Scientist: The starting design is an antibody Fv against the molybdopterin synthase sulfur carrier subunit from Acetobacteraceae.

The target is: MPRIELEYFAQLGEQAGRRAETRETSETTAAALYEELRAAYGFALPVGQMRVAVNAAFRPWTQSLKEGDHVVFIPPVSGG

The Fv is: VH: QVQLQQPGAELVKPGASVKLSCKASGYISSNSTSNWVKQRPGQGLEWIGNIYPPNGDTNYNEKFKRKATLTVDTSSSTAYMQLSSLTSDDSAVYYCVRFVISEVSEFYWGQGTLVTVSA VL: DIVMTQAAPSVSVTPGESVSISCRSSKSAEDGDLNLGLYWFLQRPGQSPQLLIYRASNRASGVPDRFSGSGSGTAFTLRISRVEAEDVGVYYCLQIEDGLFTFGAGTKLELK

How does it sit?

Colleague: Every structure and outcome here is computed, with no binding measured. HC and LC mark the binder's heavy and light chains, each numbered sequentially. HC Ile101, in CDR-H3, rests on a hydrophobic patch of target Phe9, Ala53, Ala56, Phe58, Val72 and Ile74. HC Tyr52, in CDR-H2, lies against target Asn55 and Ala56, while HC Asn31 hydrogen-bonds to target Glu7. The light chain reaches target Met50, Arg51, Phe58 and Val77.

Scientist: In the first round, where does HC Ser32Asp/Ser102Asp stand against the start?

Colleague: Behind it in predicted binding, so the start remains our working design. HC position 32 only grazes target Ala56 either way. HC Asp102 settles against target Phe9, while HC Ile101 loses target Phe9 and Val72. A carboxylate may suit that aromatic neighbour poorly, but the substitutions aren't separated.

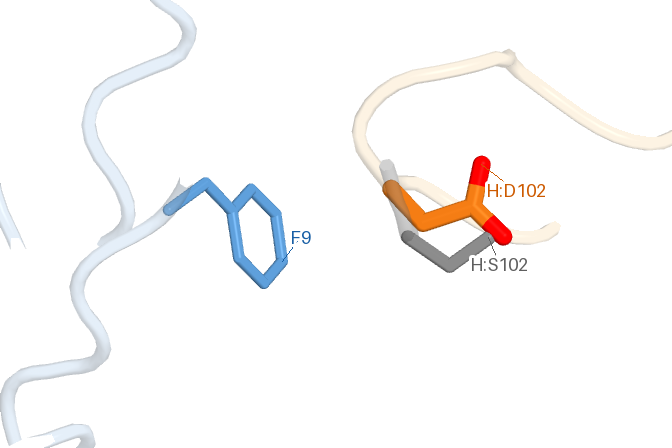
HC Ser102Asp beside target Phe9, with the old side chain gray, the new one orange and the target blue. These views use one predicted model apiece and draw its polar contacts as dashes; the text follows the consensus of the predictions, so the two can differ.

Scientist: Give me a call on HC Ser30Thr: keep, cut, or indifferent?

Colleague: Indifferent; predicted binding is flat, so serine stays. This CDR-H1 serine just brushes target His70, and threonine finds no lasting contact, so little seems to be at stake.

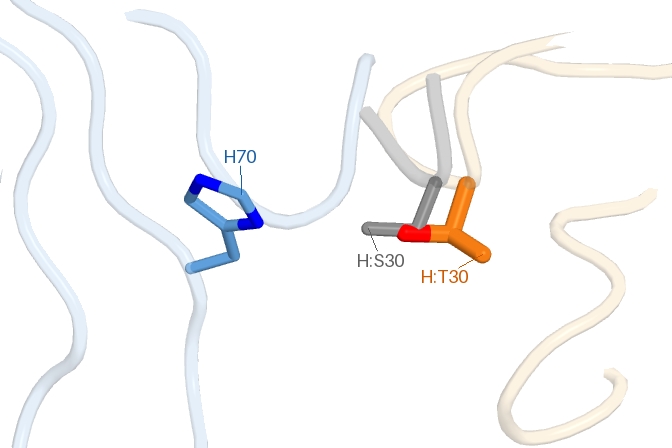
HC Ser30Thr near target His70.

Scientist: True or false: HC Phe99His/Ser102His would boost affinity.

Colleague: False; modelled affinity stays level, and neither is adopted. HC His99 lies against target Phe58 as phenylalanine does, suggesting another flat ring can serve. HC His102, like serine, hardly reaches target Phe9.

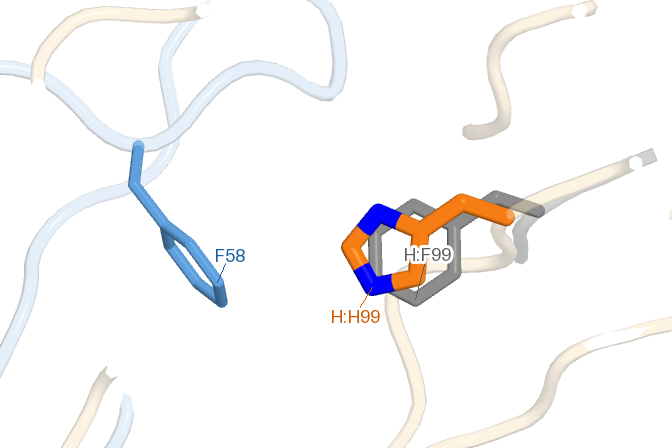
HC Phe99His beside target Phe58.

Scientist: Where does HC Ile101Thr stand relative to the working design?

Colleague: Behind it, by prediction. Threonine keeps target Ala56 and Phe58 but gives up Phe9, Ala53, Val72 and Ile74. A smaller, more polar side chain probably covers this greasy surface less well.

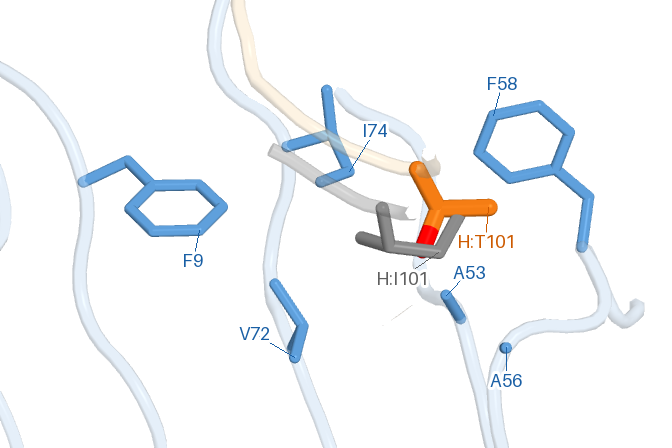
HC Ile101Thr among target Phe9, Ala53, Ala56, Phe58, Val72 and Ile74.

Scientist: Keep, cut, or indifferent on HC Asn55Glu?

Colleague: Cut; computed binding worsens. The CDR-H2 asparagine skims target Asn55 and Lys66. Glutamate forms a salt bridge with that lysine but also approaches target Asp69, and the repulsion may outweigh the gain.

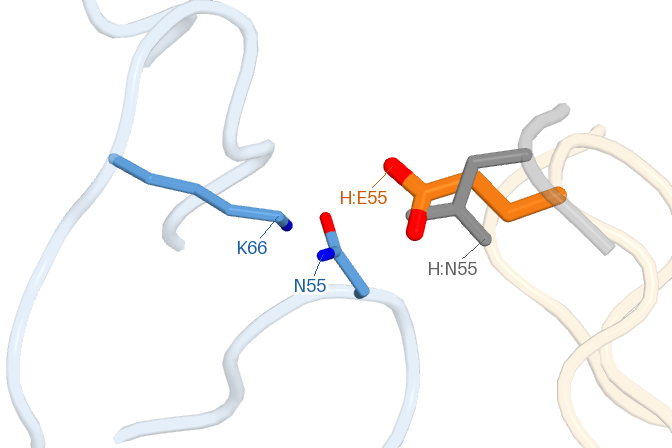
HC Asn55Glu near target Asn55 and Lys66.

Scientist: True or false: HC Tyr52Gln/Ser102Met would raise affinity.

Colleague: False; predicted affinity falls sharply. The variant cannot be placed reliably, so its contacts are unknown. Removing the ring that lies against target Asn55 and Ala56 is a plausible cause, though the methionine could contribute.

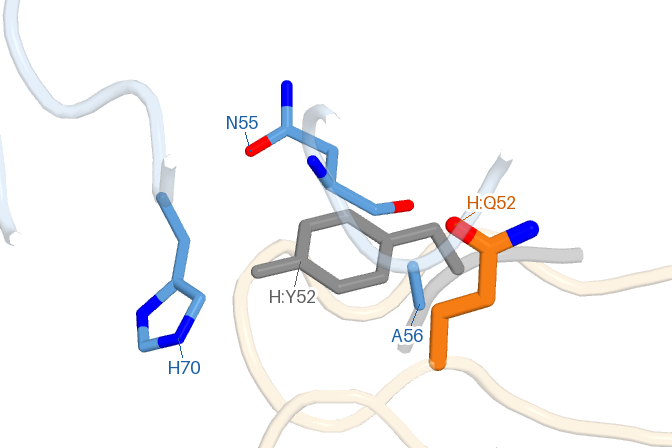
HC Tyr52Gln with target Asn55, Ala56 and His70.

Scientist: How does HC Asn55Asp/Asp57Gln compare with the working design?

Colleague: It falls behind in modelled binding. Both positions lose their faint contact with target Lys66, and HC Asp55 merely brushes target Asn55. Moving the negative charge along the loop may be unfavorable, but such light contacts explain little.

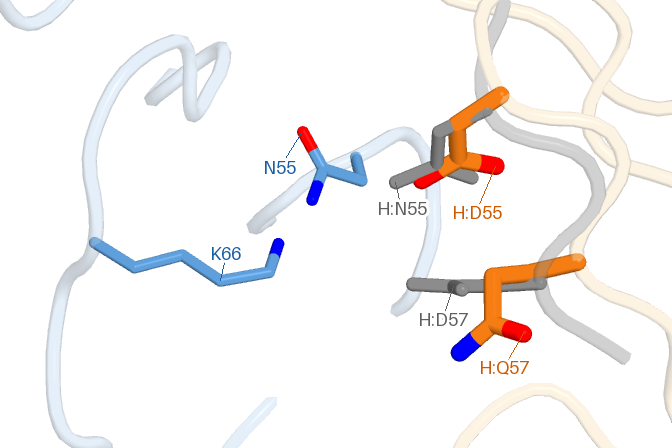
HC Asn55Asp/Asp57Gln near target Asn55 and Lys66.

Scientist: What's your call on HC Asn55Arg?

Colleague: Indifferent; expected binding is flat, so asparagine stays. Arginine reaches target Asp69 for a salt bridge but sits close to positive target Lys66. Attraction and repulsion may roughly cancel.

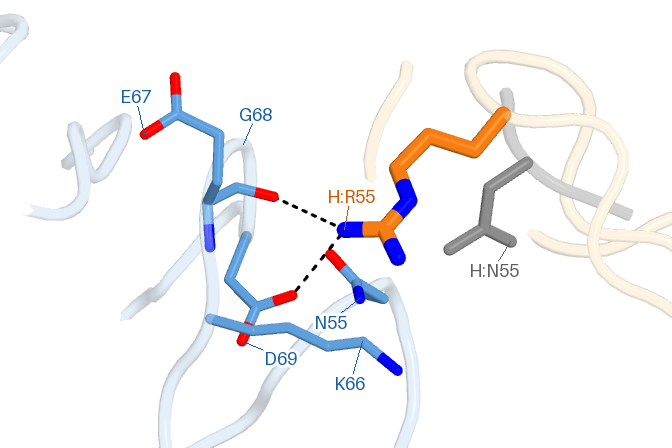
HC Asn55Arg with target Asn55 and Lys66 through Asp69.

Scientist: True or false: HC Phe99Trp/LC Gly37His would strengthen binding.

Colleague: False; predicted affinity goes down. HC position 99 leaves target Phe58 and only grazes target Ala56. LC position 37, previously skimming target Arg51, now meets that phenylalanine, and the pose shifts. The combined bulk may be hard to accommodate.

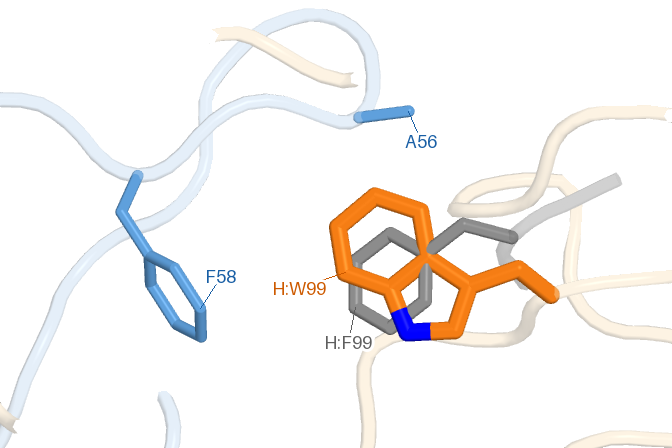
HC Phe99Trp with target Ala56 and Phe58.

Scientist: Where does HC Tyr52Lys stand?

Colleague: Far behind the working design in the prediction, with no trustworthy placement on the target. This time the tyrosine is replaced alone, which suggests that its broad ring gives target Asn55 and Ala56 a surface that a flexible, charged chain cannot.

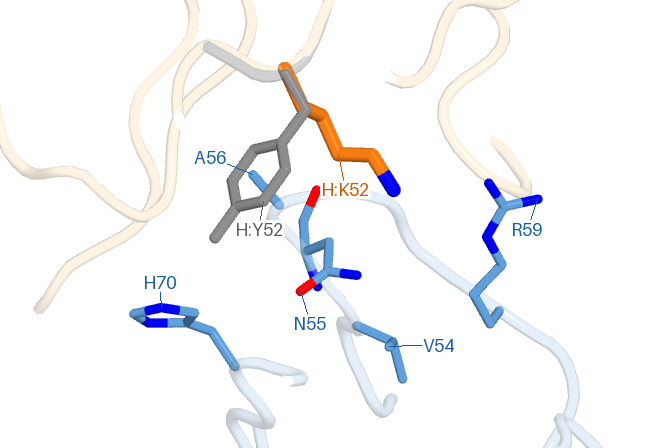
HC Tyr52Lys, laid onto the earlier design's pose, with target Val54, Asn55, Ala56, Arg59 and His70.

Scientist: Keep, cut, or indifferent on HC Ser32Arg?

Colleague: Cut; modelled binding worsens. Serine and arginine both make only glancing contact with target Ala56, so the contacts don't explain the drop.

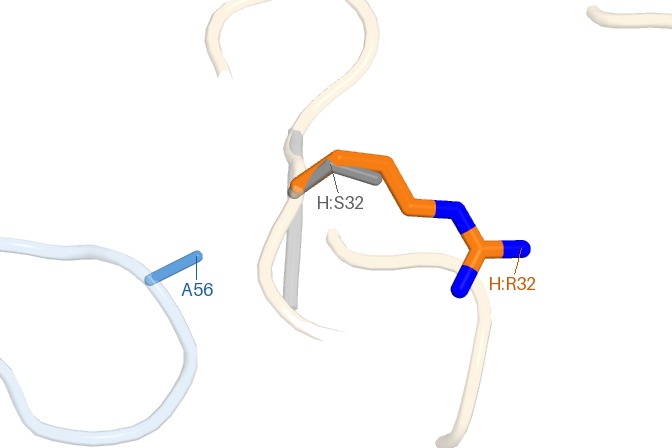
HC Ser32Arg near target Ala56.

Scientist: True or false: HC Asn31His/Ile101Trp would boost affinity.

Colleague: False; computed affinity drops steeply. HC His31 preserves the hydrogen bond to target Glu7 and adds another to target His70. HC Trp101 retains target Ala53, Ala56, Phe58 and Ile74 but loses Phe9 and Val72. The large indole may fit poorly, though either substitution could be responsible.

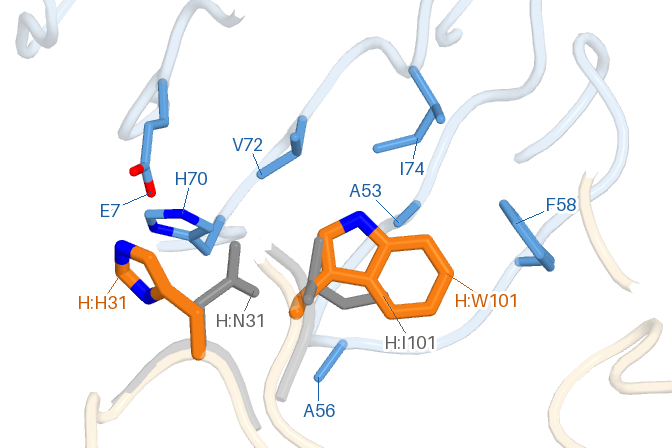
HC Asn31His/Ile101Trp with target Glu7, Ala53, Ala56, Phe58, His70, Val72 and Ile74.

Scientist: Where does HC Asn55Lys/LC Asn35Asp stand?

Colleague: Ahead in predicted binding, and both substitutions enter the working design. HC Lys55 trades faint contacts for a salt bridge to target Asp69 and a hydrogen bond to the backbone of target Glu67. In CDR-L1, where asparagine has no stable partner, LC Asp35 forms a salt bridge with target Arg51, and LC Asp33 joins it.

The pose shifts, with HC Thr33 leaving target Ala56 and HC Ile101 leaving target Phe9 and Val72, so those contacts appear dispensable. Complementary charges probably drive the gain, but neither substitution can be credited alone.

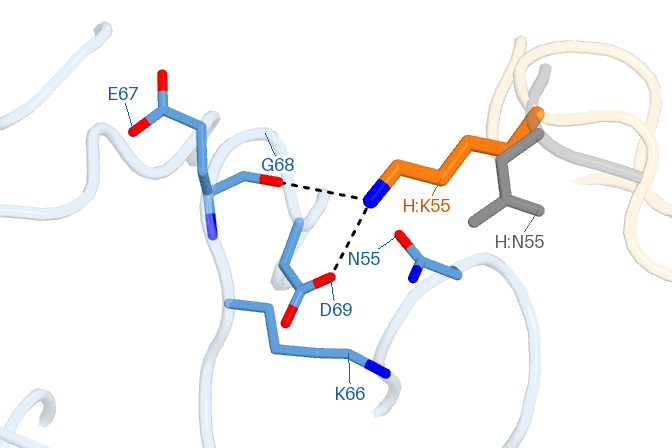
HC Asn55Lys with target Asn55 and Lys66 through Asp69.

Scientist: Give me a call on LC Leu34Val.

Colleague: Indifferent; predicted binding matches the new working design, so leucine stays. Valine meets target Gln49 where leucine has no consistent contact, but an added contact need not bring an advantage.

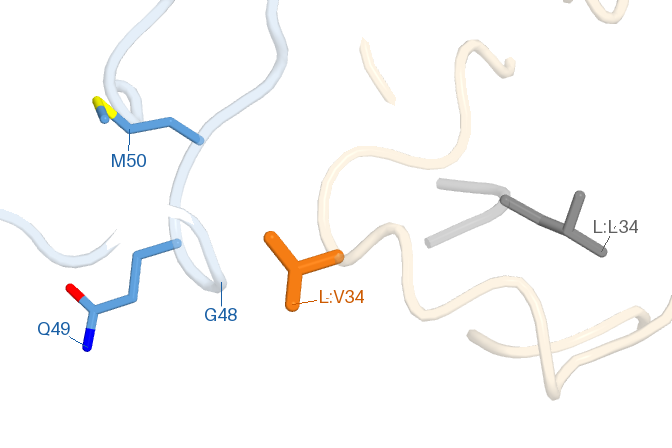
LC Leu34Val with target Gly48, Gln49 and Met50, the old binder laid onto the new pose.

Scientist: True or false: LC Leu36Ile would raise affinity.

Colleague: True; modelled affinity goes up, and isoleucine joins the working design. Both isomers lie against target Arg51 and Phe58, so the contacts offer no clear reason. Branching nearer the backbone might improve the fit or steady CDR-L1.

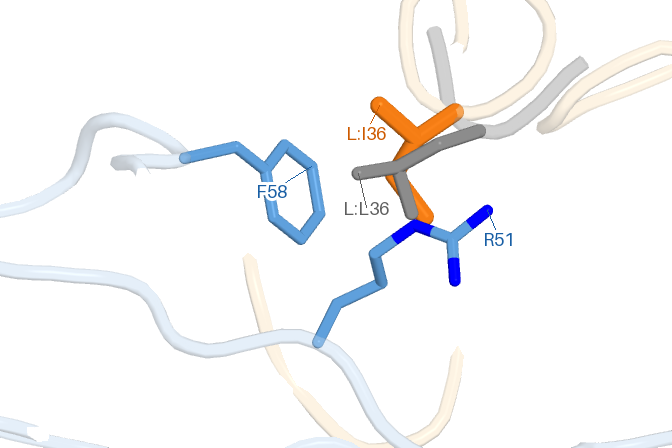
LC Leu36Ile beside target Arg51 and Phe58.

Scientist: How does HC Asn31Gln/Ile101Val compare with that design?

Colleague: It is far behind in predicted binding. HC Gln31 gives up the hydrogen bond to target Glu7 and leans on target His70 and Val72. HC Val101 keeps target Ala56 and Phe58 but loses Ala53, Ala57 and Ile74. That resembles threonine's reduced coverage, suggesting reach matters as well as hydrophobicity, though the lost hydrogen bond may share the blame.

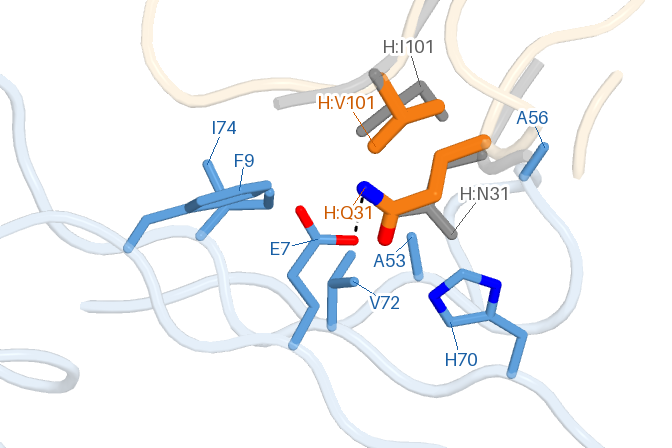
HC Asn31Gln/Ile101Val with target Glu7, Phe9, Ala53, Ala56, His70, Val72 and Ile74.

Scientist: Keep, cut, or indifferent on HC Ser102Glu?

Colleague: Cut; computed binding worsens greatly. In the working design, serine now sits against target Phe9. Glutamate does too, but brings its charge near target Glu7, while neighbouring HC Glu103 loses its hold on the ring. Repulsion is a likely cause, and the earlier pair containing HC Asp102 also fits a dislike of acids here.

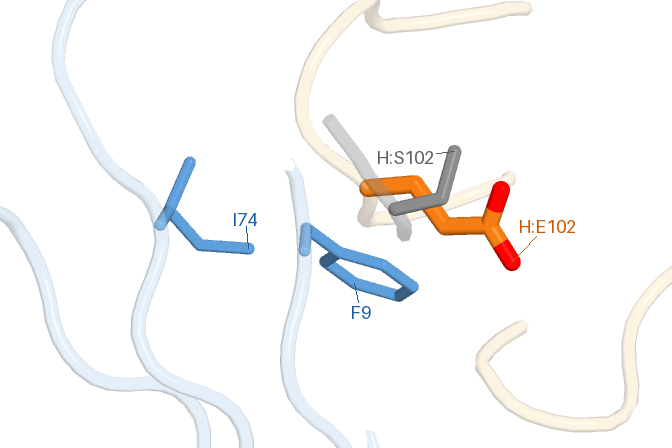
HC Ser102Glu with target Phe9 and Ile74.

Scientist: True or false: LC Leu100Pro would strengthen binding.

Colleague: False; expected affinity goes down, so leucine stays. Neither residue holds a target contact, so proline may act by reshaping CDR-L3. LC Asp98 loses its salt bridge to target Arg59 and LC Ile36 leaves target Phe58. New contacts from LC Ile96 to target Phe58 and LC Glu97 to target Arg51 apparently don't compensate.

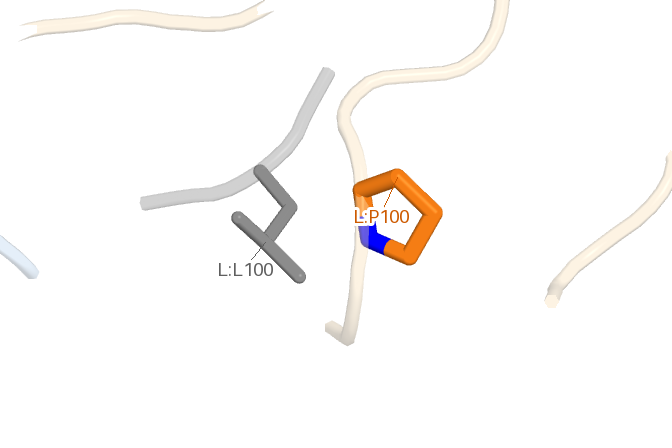
LC Leu100Pro, with no target residue close enough to draw.

Scientist: Which design comes out best overall?

Colleague: The one carrying HC Asn55Lys and LC Asn35Asp/Leu36Ile. It is predicted to bind far better than the start, with a confidently modelled interface.

Its sequence is: VH: QVQLQQPGAELVKPGASVKLSCKASGYISSNSTSNWVKQRPGQGLEWIGNIYPPKGDTNYNEKFKRKATLTVDTSSSTAYMQLSSLTSDDSAVYYCVRFVISEVSEFYWGQGTLVTVSA VL: DIVMTQAAPSVSVTPGESVSISCRSSKSAEDGDLDIGLYWFLQRPGQSPQLLIYRASNRASGVPDRFSGSGSGTAFTLRISRVEAEDVGVYYCLQIEDGLFTFGAGTKLELK

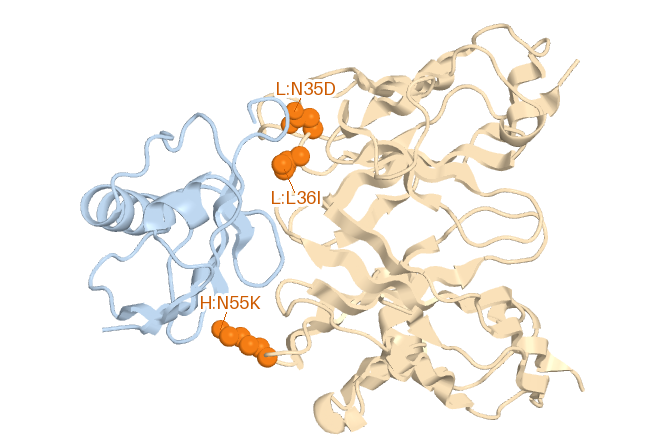
The whole final complex, with the target pale blue, the binder pale orange, and HC Asn55Lys and LC Asn35Asp/Leu36Ile as orange spheres.

Scientist: So what does this target want from a binder?

Colleague: The predictions favor a closely fitted hydrophobic centre: isoleucine at HC 101 over target Ala53, Ala56, Ala57, Phe58 and Ile74, tyrosine at HC 52 against target Asn55 and Ala56, and isoleucine at LC 36 against target Arg51 and Phe58.

Around that, they favor complementary charges, with HC Lys55 facing target Asp69 and LC Asp35 facing target Arg51, a gain seen only as a pair. LC Asp33 also meets that arginine, and LC Asp98 meets target Arg59. Small polar residues complete the rim, with HC Ser30 at target His70, HC Asn31 at target Glu7 and HC Ser102 at target Phe9.

They argue against acids at HC 55 or 102, charged residues at HC 32, proline at LC 100, and flexible polar replacements for HC Tyr52. Smaller or bulkier residues at HC 101 also look unfavorable, although only threonine is assessed alone. Before adding a salt bridge, check the partner's neighbours, because target Lys66 and Asp69 are close enough that a side chain attracted to one can be repelled by the other.